The target was the ribosomal protein S18 acetylase RimI from Bacillota.

Target sequence: MNIRFGEENDYLQLAELKWLHMEEDDMDYNEINLLGVDRQVFISEYVSFLKMNSSYQIFVAEEDGSIISAMFICIIPKLPKPNRKSESIAYLTSVYTRKEYRNKEIGSKLLAFIKDYAIKQKCELLFVWPSDKSVHWYERNGFSNENEIYECGLLGE

Starting nanobody, numbered sequentially along the chain: QVQLVESGGGLVQPGGSLRLSCAASGSTEDLSPMGWYRQAPGEQRESVASMFLSGTTDYADSVKGRFTISRDNAKNTVALQMNSLKPEDTAVYYCHAAAIGTRRISEYWGQGTQVTVSS

Predicted starting complex, target first:
């Protein structure tokens, strides 16, 4: 198993992993992520997004040329405050480990690399919106629900 | 360029203890993680213990509760305290470190130190 940054040669596999993740979420949570969506169109658009957008740092665990776990972070710089320098926050998203590779601490090891990267990038925190089934995994990995975030839905009903 | 130098291997009886040490030298960046892998004859190299700058530790299931990893951040030095050693712990132990840069993750390996647990 090799942990590294995701690169352009990985974008097809990452798009396929995103589709698989969405299939699982739709099944687990009765969501409609895939409803009315052509898979090939999604994959093409996802790959294009990654090629044209550098906002995300991609972390992968690979084995025998296959990506078995992938995680994305976006670093959001904060405005400076008196007494505080170089503070950022890191948004963790698209966290996925293939089913057959779960419960082998692969995801936890990949997340530990991400935490160290965020520290080196002067991030003061790493945050995520966890799925219901992943809450305990995040807690075992040092996440807690101690911050209050207020959300205002902006999509029409 | 980073060089890793191990010390502390040797021969010990079952139930005994050894302490491995590894020091990084050369063009040291902030190395993370630092830790230990081992390889027994005829087997694949396996992770034993790793320590991250975040304070996160990772242990192989076979060594949990017996081995303790520690790190001196100021010196880029990592140590492995190995207690209650078993014949199954016999292997070459390699120091390992990563450097997480902006464009790639680089890995460094020591030369290895032999640990032998036998009656």

Nothing was measured in the laboratory; all structures and outcomes below are computed predictions.

## Mutant 1: L53M+Y59M+I100T

The starting binder had no reliable pose, so its CDR2 residues L53 and Y59 and CDR3 residue I100 had no assignable contacts. It was altered by L53M+Y59M+I100T, and its predicted grip loosened. The mutant could not be placed either, leaving the decline unexplained, and it was dropped.

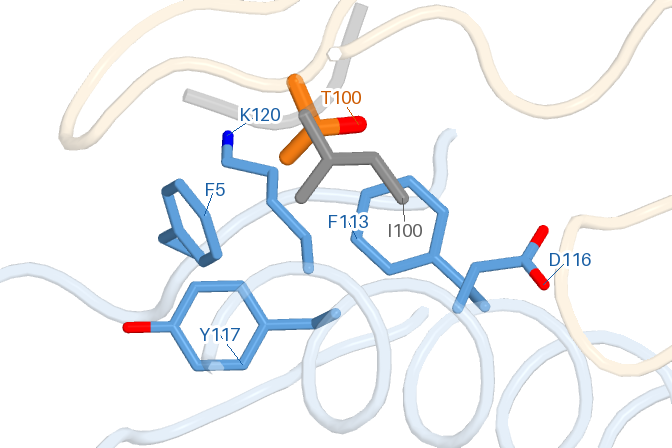
I100T near target F5, F113, D116, Y117 and K120, with the old side chain gray, the new one orange and target residues blue. These views use one predicted model apiece and draw its polar contacts as dashes; the text goes by what most predictions agree on, which may be fewer bonds.

## Mutant 2: F52Y+I105E

F52Y+I105E added a hydroxyl in CDR2 and a negative charge in CDR3, again at positions without known contacts. Put simply, the binder was predicted to stick less tightly. No dependable pose emerged to show why, and the starting design remained the parent sequence.

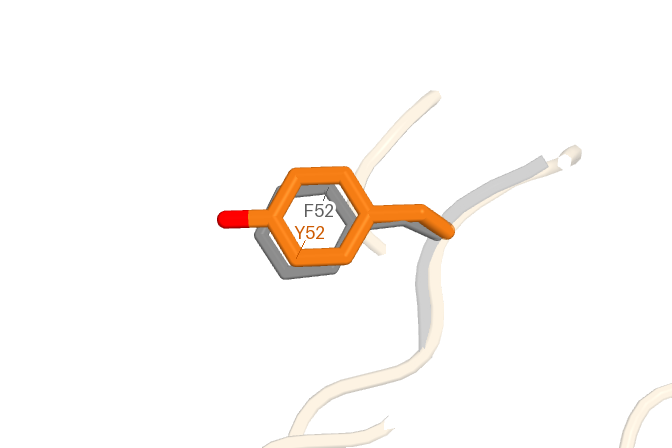
F52Y, with the old binder laid onto the new pose.

## Mutant 3: P33V+R104T

Neither P33 in CDR1 nor R104 in CDR3 had a defined partner. Under P33V+R104T, predicted affinity moved sharply upward, and this became the parent sequence. A credible pose appeared, with V33 against target F113 and T104 grazing target F5. Replacing proline frees a backbone NH and may have let CDR1 settle, but the two replacements were not tested separately.

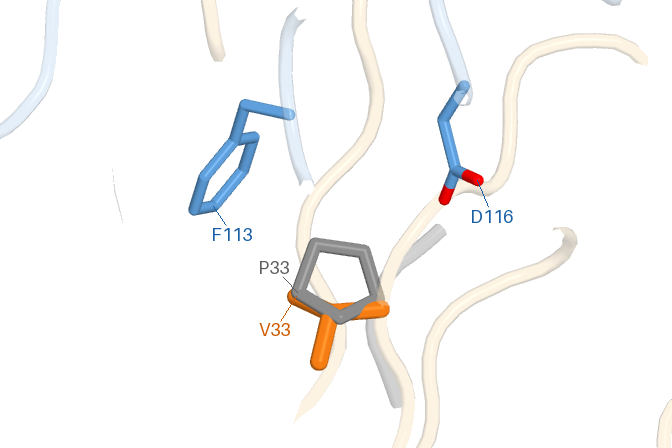
P33V beside target F113 and D116.

## Mutant 4: S54N+A98F

S54N+A98F changed S54 in CDR2, which made a backbone hydrogen bond to target D116, and A98 in CDR3, which touched target F113. Relative to the parent sequence, the pair greatly weakened the modelled association and was set aside.

N54 lay against target I119, and F98 reached target I3, K109 and F113. The binder shifted: V33 gained a backbone hydrogen bond to target D116, but V33 and F52 left target F113, and D30 stopped packing against target K120. The shift may have cost more than the larger ring supplied.

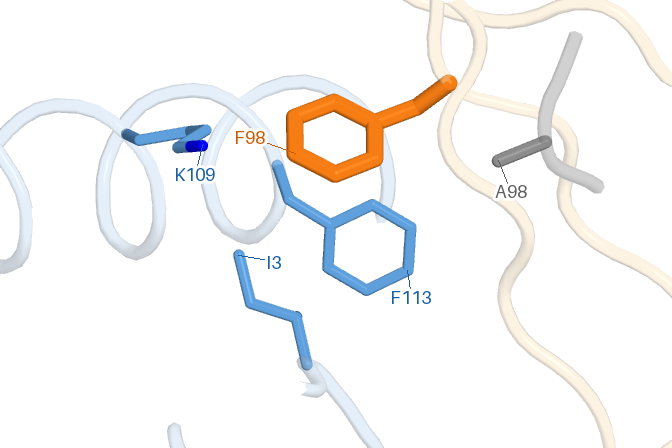
A98F among target I3, K109 and F113.

## Mutant 5: L53T

L53T shortened a CDR2 leucine that rested on target D116 and I119 and made a backbone hydrogen bond to D116. In the prediction, it rendered the binder far less sticky, and it was not kept. No reliable pose remained, suggesting that this parent sequence depended on the leucine's packing.

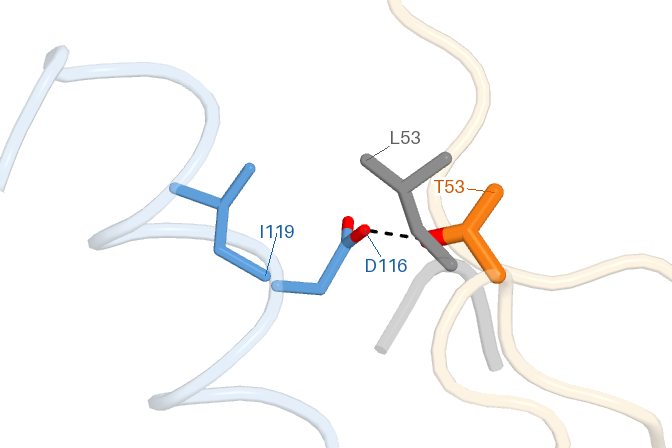
L53T near target D116 and I119.

## Mutant 6: L53T+S54N+A98F

The binder was altered by L53T+S54N+A98F, where L53 had touched target D116 and I119, S54 target D116, and A98 target F113. Its predicted grip tightened, and all three replacements were carried forward.

In a shifted pose, T53 kept the backbone hydrogen bond to target D116 and added a side-chain one. N54 met target I119, and F98 met target I3, K109 and F113. Binder L31 and V33 gained backbone hydrogen bonds to target K120 and D116, respectively, while D30 lost its salt bridge to K120. Changes that were harmful apart thus helped together, perhaps because threonine's hydroxyl suited the aspartate only once the other replacements had repositioned the binder.

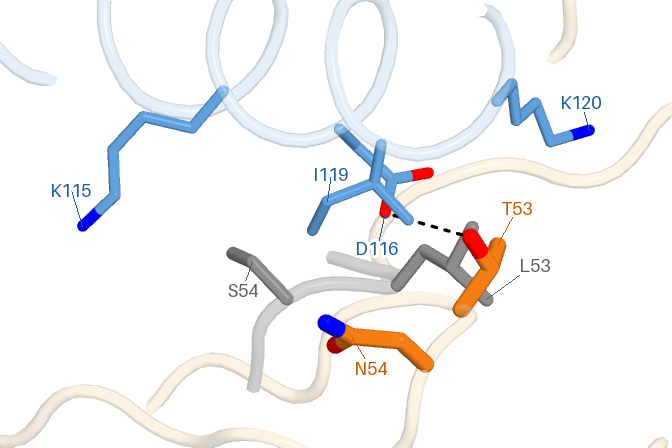
L53T and S54N beside target K115, D116, I119 and K120.

## Mutant 7: T53H+I105M

T53H+I105M replaced the threonine bonded to target D116 and a CDR3 isoleucine lying across target I3, R4, F5 and F113. In short, the binder was expected to stick far less tightly, and the mutant was discarded. Its pose was uncertain. Histidine may have been too bulky beside the aspartate, or methionine too flexible to replace the branched isoleucine.

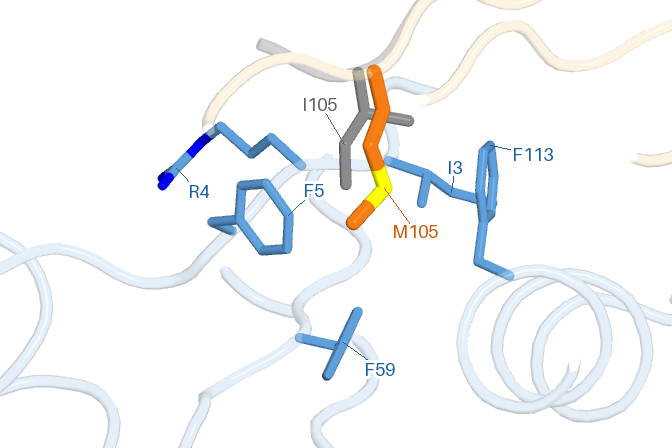
I105M among target I3, R4, F5, F59 and F113.

## Mutant 8: I100L

I100 in CDR3 sat against target F5, F113, Y117 and K120. Under I100L, computed affinity rose, giving a new parent sequence. L100 kept the aromatic partners and no longer touched K120. Moving the side-chain branch outward may have improved the fit among the rings, although the contacts alone did not explain the gain.

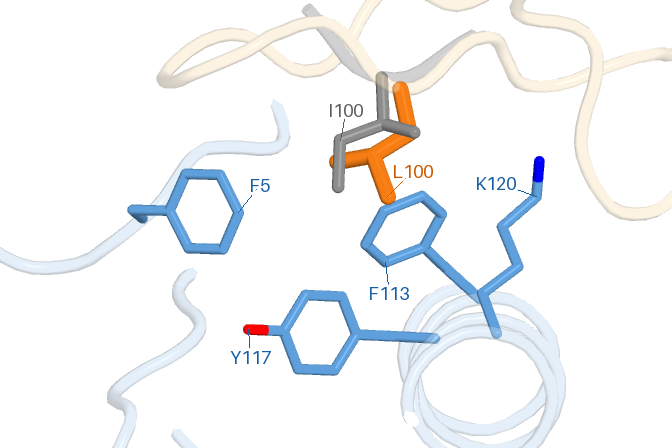
I100L among target F5, F113, Y117 and K120.

## Mutant 9: G101T

G101T added a side chain to a CDR3 glycine that had no lasting target contact. Compared with the parent sequence, it left the predicted association about the same and was not adopted. T101 also stayed clear of the target, and a new contact between binder R103 and target F5 apparently added little.

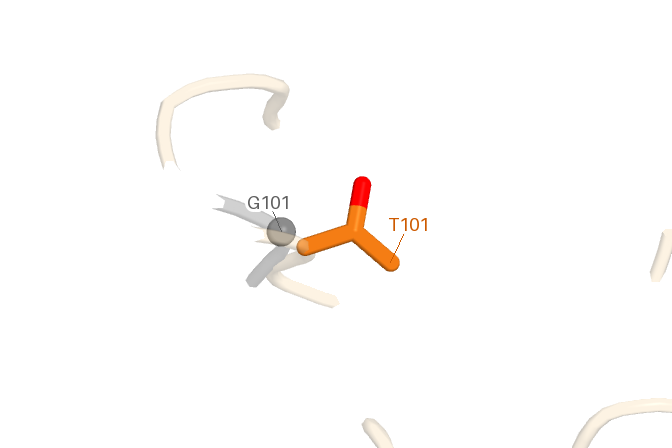
G101T in the binder.

## Mutant 10: T56N

T56N replaced a CDR2 threonine that only brushed target I119. As modelled, it rendered the binder about as sticky as before, and the parent sequence stood. N56 found no stable partner, consistent with a peripheral position that accepted either polar residue.

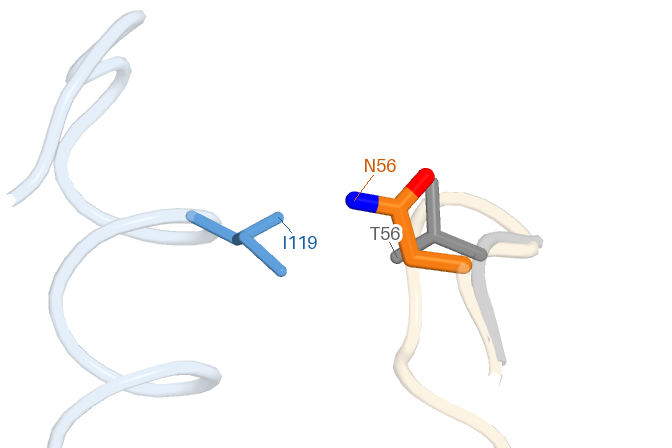
T56N near target I119.

## Mutant 11: S32Q+F52I

S32 in CDR1 hydrogen-bonded to target D116, and F52 in CDR2 covered target A112, K115, D116 and I119. The binder was altered by S32Q+F52I. Its predicted grip loosened greatly, and the pair was dropped. No trustworthy pose remained. Glutamine may have been too long for serine's bond, or isoleucine too small to cover the helical surface.

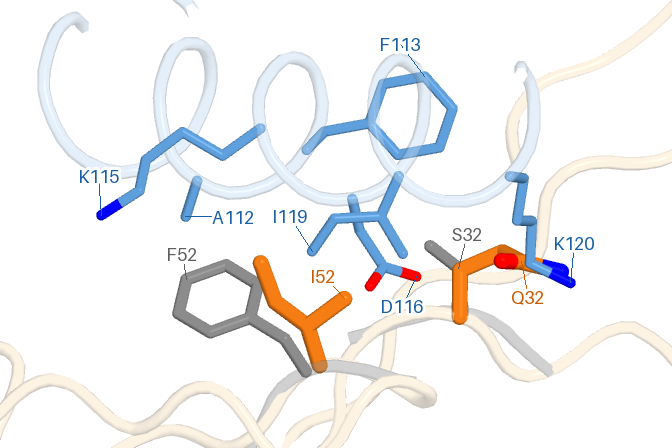
F52I and S32Q, laid onto the parent sequence's pose, near target A112, K115, D116 and I119.

## Mutant 12: T56I+F98N

T56I+F98N changed the threonine skimming target I119 and the CDR3 ring lodged against target I3, K109 and F113. Put simply, the binder was predicted to stick much less tightly, and neither replacement was kept. The complex could not be placed with confidence. Losing a large hydrophobic side chain at 98 was the likelier cause, since position 56 had tolerated asparagine, though isoleucine there was never tested alone.

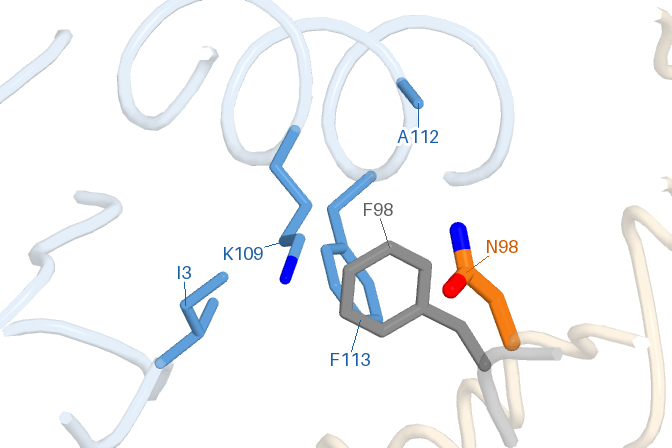
F98N near target I3, K109, A112 and F113.

## Mutant 13: V33A+F52W+T53S+E107D

Binder V33, F52 and T53 all gathered around target D116, while E107 in CDR3 formed a salt bridge with target K109. Under V33A+F52W+T53S+E107D, predicted affinity fell steeply, and the parent sequence was retained. The mutant had no dependable pose. Each replacement broadly preserved chemistry but changed size, so fit or reach probably mattered at one or more of these positions.

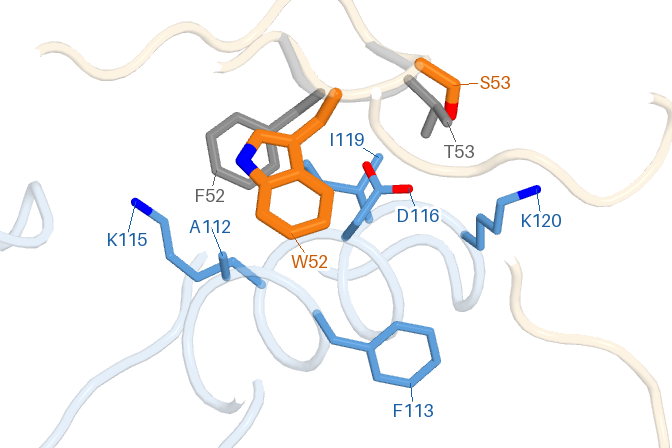
F52W and T53S, laid onto the parent sequence's pose, near target A112, K115, D116, I119 and K120.

## Mutant 14: V33P+L100I+T104R

V33P+L100I+T104R restored three starting residues. V33 had made a backbone hydrogen bond to target D116, L100 had nestled among target F5, F113 and Y117, and T104 had grazed F5. Relative to the parent sequence, the reversions weakened the computed association and were rejected.

P33 touched target F113 and D116 but lacked the hydrogen bond, as expected without a backbone NH. I100 kept leucine's partners, and R104 made no persistent contact. The backbone bond to target K120 passed from binder L31 to S32. Both proline and the reversal of I100L plausibly contributed to the loss.

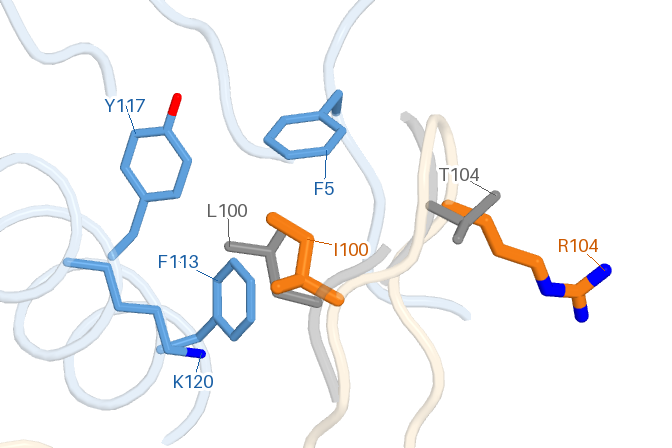
L100I and T104R with target F5, F113, Y117 and K120.

## Mutant 15: T56N+D58N+G101T+T102D

T56N+D58N+G101T+T102D changed two loops. In CDR2, T56 had brushed target I119 and D58 had formed a salt bridge with target K115; in CDR3, G101 and T102 had no regular partners. The set rendered the binder stickier in the prediction and was kept.

N58 hydrogen-bonded to the backbone of target R140 and leaned on target N141. N56, T101 and D102 made no steady contacts, while binder R103 again met target F5. Because T56N and G101T had each been neutral, the new contacts of N58 offered the simplest explanation, although T102D or a combined effect could not be excluded.

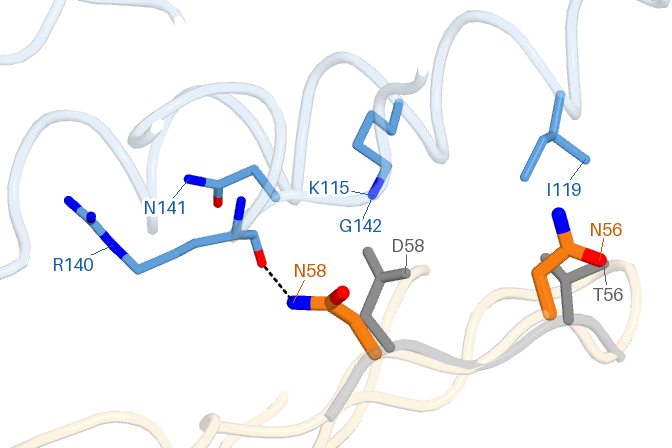
D58N and T56N with target K115, I119, R140, N141 and G142.

## The resulting design

Mutant 15 was the best design overall, with a confidently modelled interface and far better predicted binding than the start. It carried P33V+L53T+S54N+T56N+D58N+A98F+I100L+G101T+T102D+R104T.

Final sequence: QVQLVESGGGLVQPGGSLRLSCAASGSTEDLSVMGWYRQAPGEQRESVASMFTNGNTNYADSVKGRFTISRDNAKNTVALQMNSLKPEDTAVYYCHAFALTDRTISEYWGQGTQVTVSS

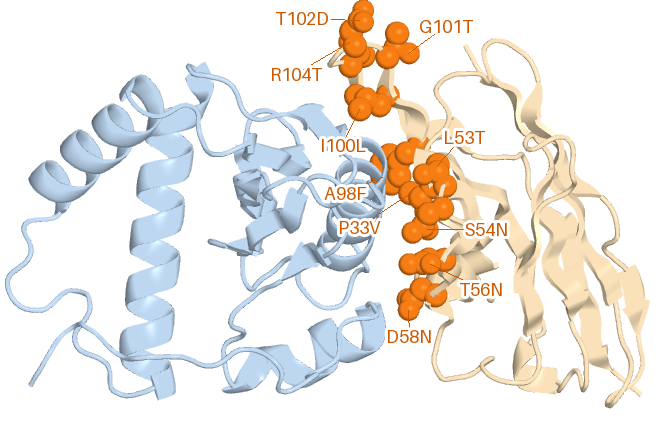
The final complex, with the target pale blue, the binder pale orange and side chains that differ from the start as orange spheres.

## What the target wanted

The predictions favored hydrophobic CDR3 side chains over the patch formed by target strand residues I3 and F5 and helix residues F113 and Y117: phenylalanine at 98, leucine rather than isoleucine at 100, and isoleucine at 105. Beside them, binder E107 paired with target K109.

They also favored hydrogen bonds around target D116, supplied by the binder's small hydroxyl-bearing S32 and T53 and the backbone of V33, with the F52 ring covering the adjacent helical surface. T53 helped only alongside N54 and F98, so these are best kept as a set. Asparagine at binder position 58 reached target R140 and N141, while positions 56 and 101 tolerated the polar replacements tried singly.

The changes to avoid, each seen only in combination, were proline at binder position 33, a small polar residue at 98, replacement of F52 or I105, and resizing of S32, V33, T53 or E107, even with similar chemistry.